Scientist: The target is a GIY-YIG domain-containing protein: MAYMYMLRCADGTTYVGSTVDLERRIAQHQAGEGAEYTRRRRPVELIHVEEYARLDDAFRREKQVQNWGRAKRLALARGDHETLASASRKRWT

The starting nanobody, numbered sequentially, is: QVQLQESGGGLVQAGGSLRLSCAASGSDVDIYTWGWYRQAPGKQREFVAISVNYRTVYAGSVKGRFTISRDNAKNTVYLQMNSLEPEDTAVYYCNVATVEGIYWGQGTQVTVSA

Predicted starting complex, target first:
Amino acid sequence: MAYMYMLRCADGTTYVGSTVDLERRIAQHQAGEGAEYTRRRRPVELIHVEEYARLDDAFRREKQVQNWGRAKRLALARGDHETLASASRKRWT
Amino acid sequence: QVQLQESGGGLVQAGGSLRLSCAASGSDVDIYTWGWYRQAPGKQREFVAISVNYRTVYAGSVKGRFTISRDNAKNTVYLQMNSLEPEDTAVYYCNVATVEGIYWGQGTQVTVSA
Repeated sequence: MAYMYMLRCADGTTYVGSTVDLERRIAQHQAGEGAEYTRRRRPVELIHVEEYARLDDAFRREKQVQNWGRAKRLALARGDHETLASASRKRWT
Repeated sequence: QVQLQESGGGLVQAGGSLRLSCAASGSDVDIYTWGWYRQAPGKQREFVAISVNYRTVYAGSVKGRFTISRDNAKNTVYLQMNSLEPEDTAVYYCNVATVEGIYWGQGTQVTVSA
């Protein structure tokens, strides 16, 4: 299993990443051992997770979401709270 | 504005159990994430358990022993802590992440005696 994940940083910005070991990667970011971007903007909080069978797919999703502005990224995180049907429709396209 | 109130901490013998609760009140904002964190003296605050969407993420040191759950109707998150060890001794904090910010509770002391 692989994951695309999104963190909210202390300055209100977001960080998007992918990993095969979500627990370890989140702990690294919060300890300042993750990415330089998140190290300088701690504390960071996990606000969104998507699961994929393959790391390649999680990485492609990471790159896609990284091209989005902050408002769209946060809308994605908020949308998982609203409906699973909306998330399912997006998988068709 | 979100206000958090933790409860359920205390002193327990190794091998024992505790259940922590964290109730949210205040402004009507969307909560992305509920989290439990802990900080032992002289150490950095570390995550323990995170509830994000319909997923849970646990620190490796507590996986299999601790369970996070939430009750959205009561605006409350719980941490069931089983098989406690002295190394679990810390102040435990809950937090929430929202679009407006990250809000923290005051913390509750958990002490596990050998």

Colleague: Every structure and every verdict on binding here comes from computation rather than measurement.

Scientist: What does the first swap, V52→L in CDR2, do?

Colleague: It is predicted to improve binding. Valine rests against the target's strand residues L46 and I47, while leucine also reaches H48 and V49. The longer nonpolar side chain may fit the strand better in this setting. L52 enters the running best.

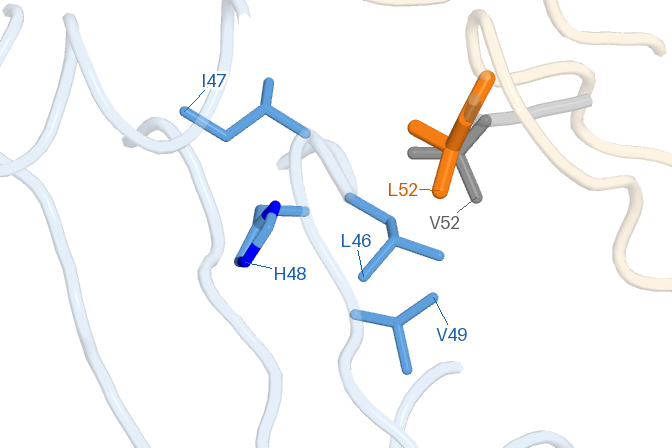
V52→L beside target L46, I47, H48 and V49, with the old side chain gray, the new one orange and target residues blue. Dashes in these pictures mark polar contacts in a single prediction; the discussion ignores those that don't recur across predictions.

Scientist: How about L52→G with I102→P in CDR3?

Colleague: The pair is predicted to be very damaging. L52 covered target L46 through V49, and I102 met target V44 and E45; now no reliable binding pose emerges. Glycine removes a side chain and proline constrains the backbone, so either could be responsible. Neither is kept.

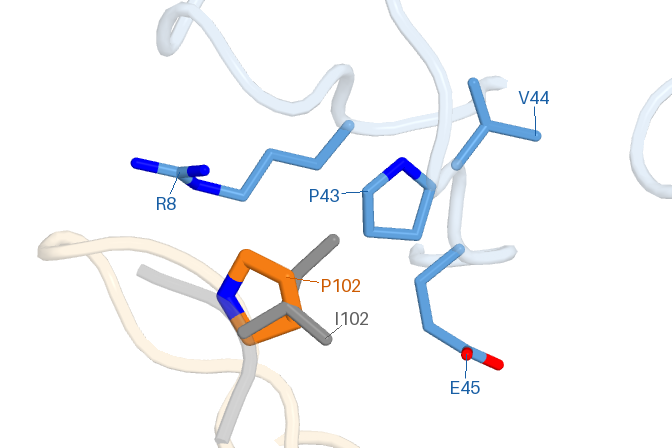
I102→P, with the variant laid onto the earlier pose, near target R8, P43, V44 and E45.

Scientist: And Y54→Q in CDR2?

Colleague: It is predicted to be tolerated, without gain. Tyrosine's hydrogen bonds to target H48 and the V49 backbone disappear, and glutamine finds no stable partner. Binder L52 also loses target V49, while binder T33 gains side-chain contact with target L46. Those hydrogen bonds seem to add little. Y54 stays.

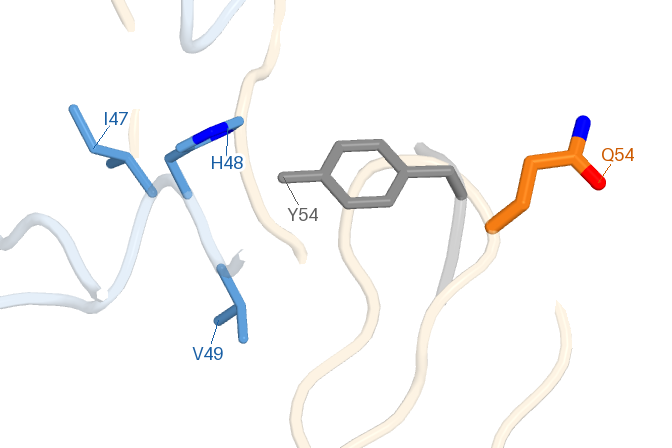
Y54→Q near target I47, H48 and V49.

Scientist: What happens with V57→P, also in CDR2?

Colleague: It is expected to hurt badly. Valine touched L22 on a target helix, and the variant cannot be placed with confidence. Proline may distort the binder's backbone here, so V57 stays.

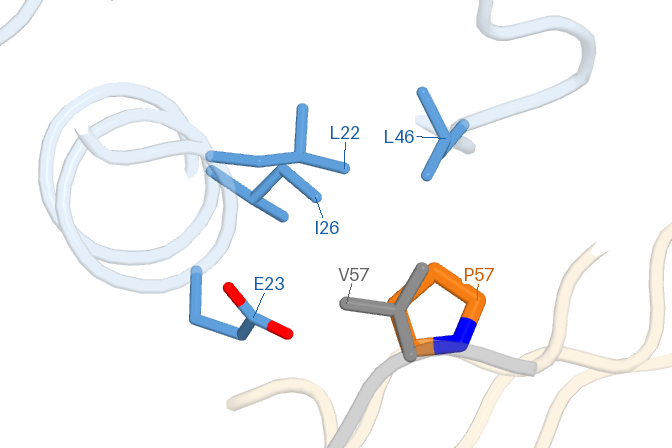
V57→P near target L22, E23, I26 and L46.

Scientist: And V57→E?

Colleague: That is computed to be strongly unfavorable, again without a dependable pose. A carboxylate probably suits neither valine's nonpolar partner, target L22, nor the acidic E23 next to it. The running best stands.

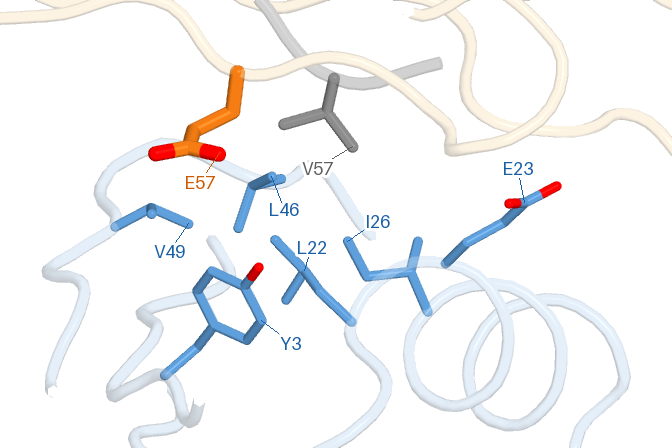
V57→E near target L22, E23, I26 and L46.

Scientist: What of G101→S with I102→A in CDR3?

Colleague: Together they are predicted to weaken binding greatly, and are dropped. Glycine grazed target R8, and serine forms a backbone hydrogen bond to it, but alanine only brushes target R8 and E45 where isoleucine lay against V44 and E45. Despite new contacts elsewhere, binder Y32 loses target I47, and binder T33 loses target E45 and its hydrogen bond to the L46 backbone. The hold on the strand may loosen, though neither swap can be singled out.

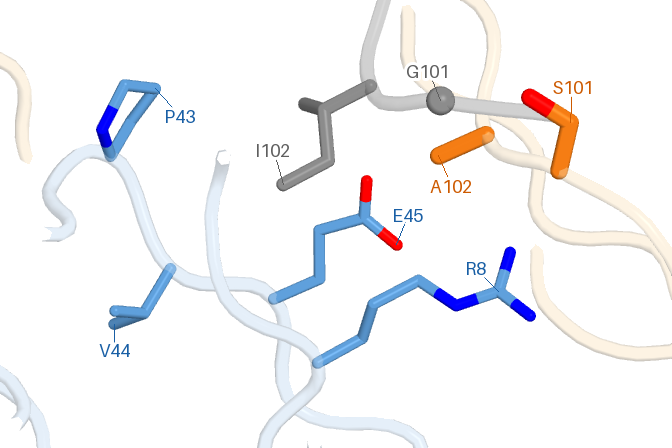
G101→S and I102→A near target R8, P43, V44 and E45.

Scientist: How does R55→F in CDR2 fare?

Colleague: It is predicted to strengthen binding. Arginine touched target V49 and formed a salt bridge with E51. Phenylalanine gives up the bridge but nestles against target Y3, L22 and V49, and binder V57 gains target I26. Covering this hydrophobic patch is plausibly worth more than the charge pair. F55 joins L52 in the running best.

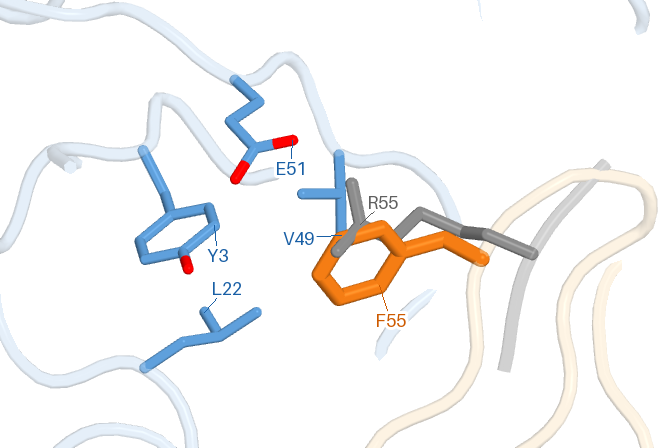
R55→F near target Y3, L22, V49 and E51.

Scientist: What about T33→F in CDR1 with I50→L in CDR2?

Colleague: They are predicted to impair binding severely. Both original residues touched target L46, and T33 also met E45 and hydrogen-bonded to the L46 backbone. The variant has no trustworthy pose. A bulky ring without threonine's hydroxyl may not fit, but leucine's different branching could matter too. Both are discarded.

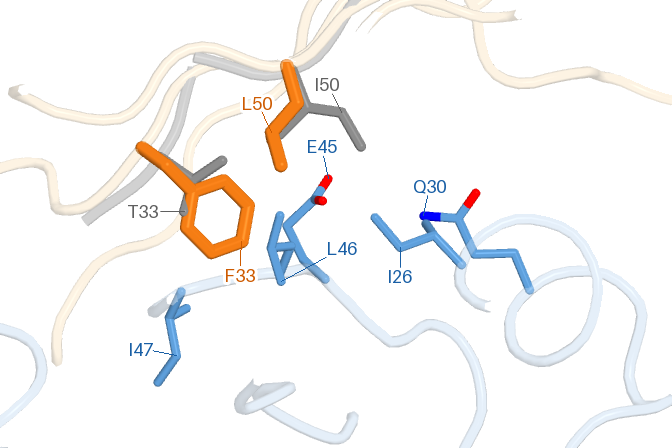
T33→F and I50→L, with the variant laid onto the earlier pose, near target I26, Q30, E45, L46 and I47.

Scientist: And Y32→L in CDR1 with V57→L?

Colleague: This round is computed to be favorable. L32 keeps tyrosine's contacts with target I47 and R78 but loses A77, while L57 meets target L22, E23 and I26, as valine did. Backbone hydrogen bonds appear from binder G60 to target E23 and from binder E100 to target R8, which binder I102 now touches too. The interface may settle better overall, but neither swap earns the credit alone. Both carry forward.

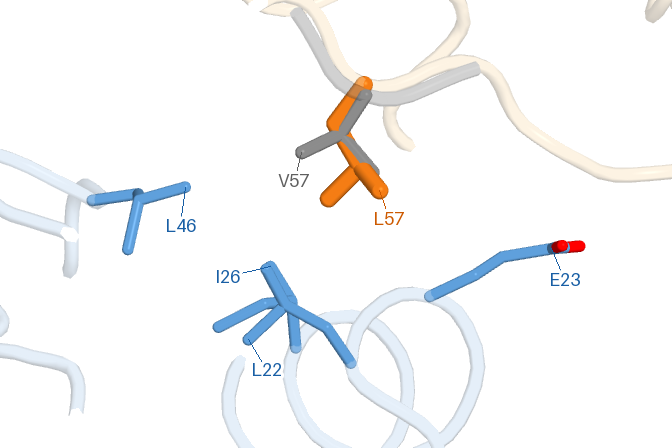
V57→L near target L22, E23, I26 and L46.

Scientist: What does N95→D in CDR3 do?

Colleague: It is computed to be roughly neutral. Asparagine's hydrogen bond to target E45 gives way to two negative charges close together. That would normally carry a cost, so the contacts don't explain the result. N95 stays.

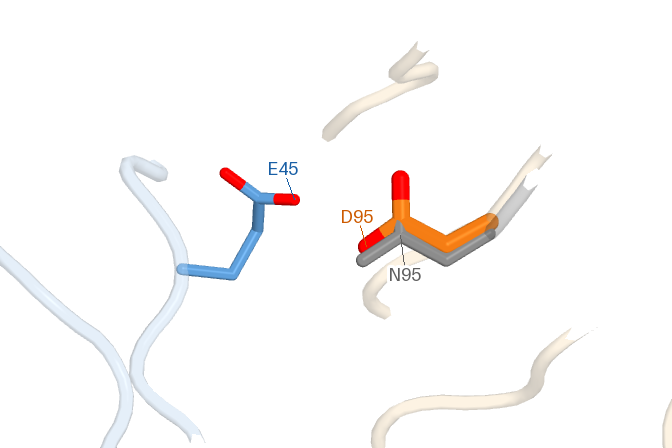
N95→D beside target E45.

Scientist: And L32→K?

Colleague: It is expected to hurt considerably. Lysine still lies along target R78 and hydrogen-bonds to its backbone, but loses I47. Binder I50 also loses target L46, and binder G60 its bond to target E23. A positive charge may be poorly suited between an isoleucine and an arginine. L32 remains.

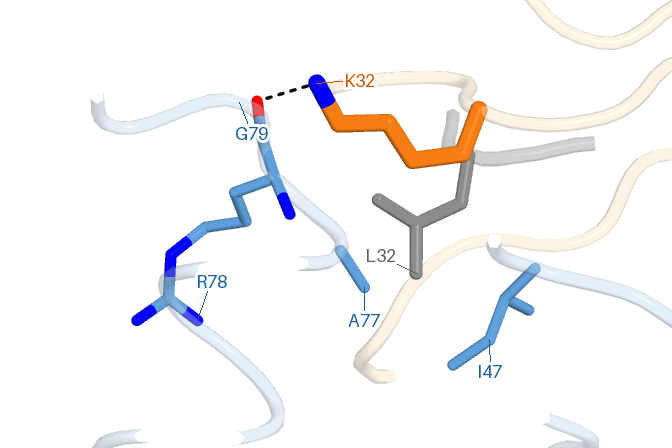
L32→K near target I47, A77, R78 and G79.

Scientist: How about L32→M with I102→R?

Colleague: The combination is predicted to be highly damaging. Methionine keeps target I47 and R78 and adds A77. Arginine trades target R8 and V44 for P43 and a salt bridge with E45. Binder D30 gains a salt bridge to target R78, but binder T33 loses target E45, and framework Y37 loses target Q30, hydrogen bond included. Those losses may outweigh the new charge pairs, though which swap matters is unresolved. Neither is adopted.

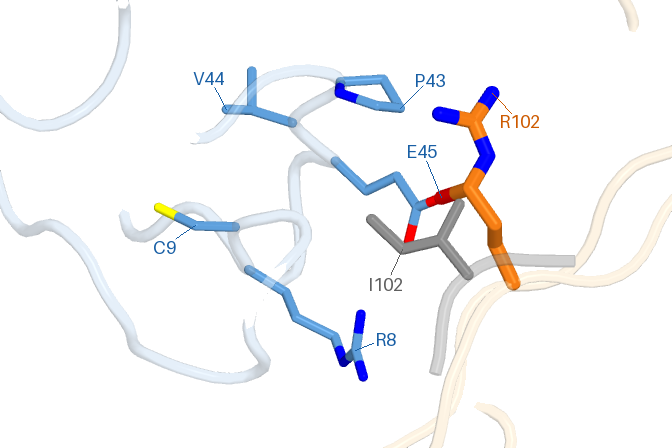
I102→R near target R8, P43, V44 and E45.

Scientist: What comes of Y54→N?

Colleague: Predicted binding is about unchanged. The hydrogen bond to target H48 goes and asparagine makes no lasting contact, again suggesting the bond is dispensable. The running best keeps Y54.

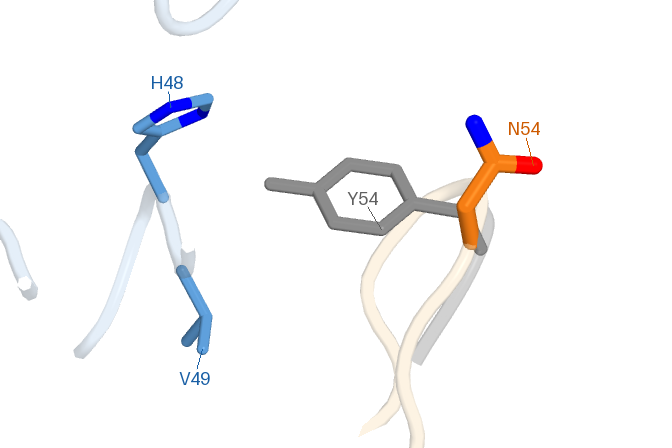
Y54→N near target H48 and V49.

Scientist: And L52→T?

Colleague: It is predicted to be tolerated, with no advantage, so L52 stays. Like valine, threonine reaches target L46 and I47 but not H48 or V49. However, binder N53 gains a hydrogen bond to the target's A77 backbone, and binder Y54 and L57 pick up target G79 and L46, respectively. These may compensate, so leucine's reach does not appear essential.

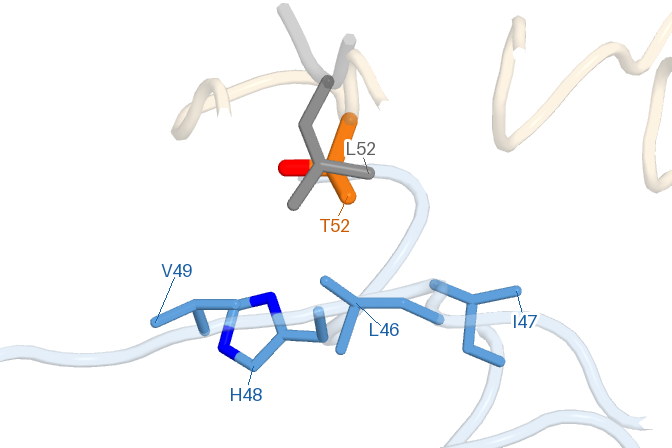
L52→T near target L46, I47, H48 and V49.

Scientist: What about L52→Y?

Colleague: It is predicted to weaken binding sharply. Tyrosine keeps target I47, H48 and V49 and adds a hydrogen bond to H48, but loses L46, which binder T33 now leans against. Valine, leucine and threonine all touched L46, so the ring may be too large to sit the same way. L52 is retained.

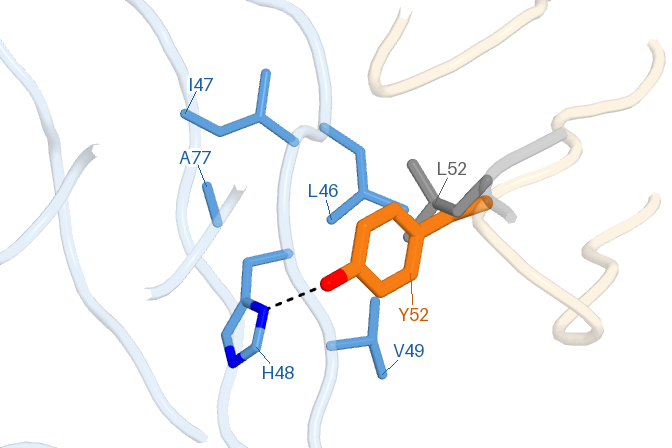
L52→Y near target L46, I47, H48, V49 and A77.

Scientist: And Y54→W?

Colleague: It is expected neither to help nor to hurt. Tryptophan loses the hydrogen bond to target H48 and finds no consistent replacement. As with glutamine and asparagine, little seems to depend on this side chain. Y54 stays.

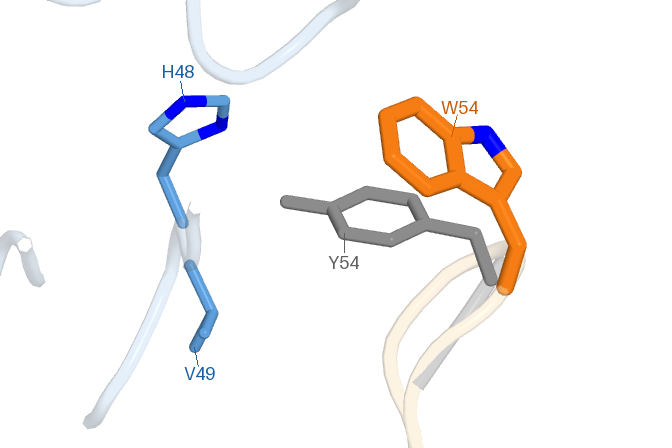
Y54→W near target H48 and V49.

Scientist: Which design is best overall?

Colleague: The one carrying Y32→L, V52→L, R55→F and V57→L. It is predicted to bind far better than the start, with a confidently modelled interface: QVQLQESGGGLVQAGGSLRLSCAASGSDVDILTWGWYRQAPGKQREFVAISLNYFTLYAGSVKGRFTISRDNAKNTVYLQMNSLEPEDTAVYYCNVATVEGIYWGQGTQVTVSA

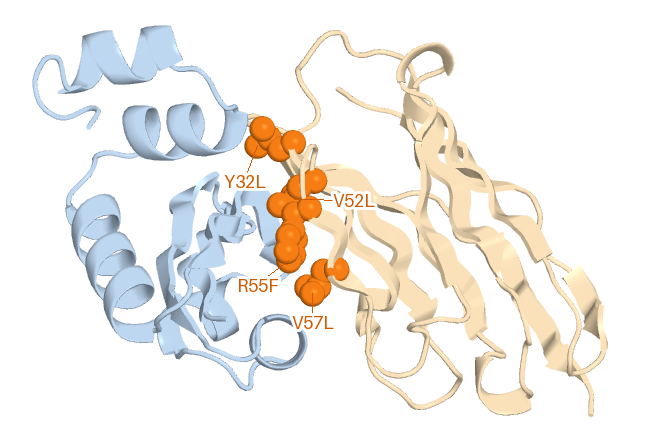
The whole final complex, with the target pale blue, the binder pale orange and side chains that differ from the start as orange spheres.

Scientist: So what does this target want from a binder?

Colleague: The predictions favor nonpolar coverage of the target's L46 to V49 strand and its helix around L22 and I26. On the binder, that means phenylalanine at 55, a medium-sized side chain such as leucine or threonine at 52, and the leucines at 32 and 57, which were only assessed together. Binder F47 and I50 complete that surface.

They also favor keeping binder T33 bonded to the target's L46 backbone, binder Y37 bonded to target Q30 and E45, the CDR3 backbone against target R8, and binder I102 beside target V44, although no single swap isolates these. Binder position 54 is permissive, and 95 accepts aspartate.

The swaps to avoid, by these predictions, are proline or glutamate at 57, lysine at 32 and tyrosine at 52, along with the tested pairs that replace T33 and I50 or remove I102. An added salt bridge or hydrogen bond is not expected to pay for itself when the surrounding fit suffers.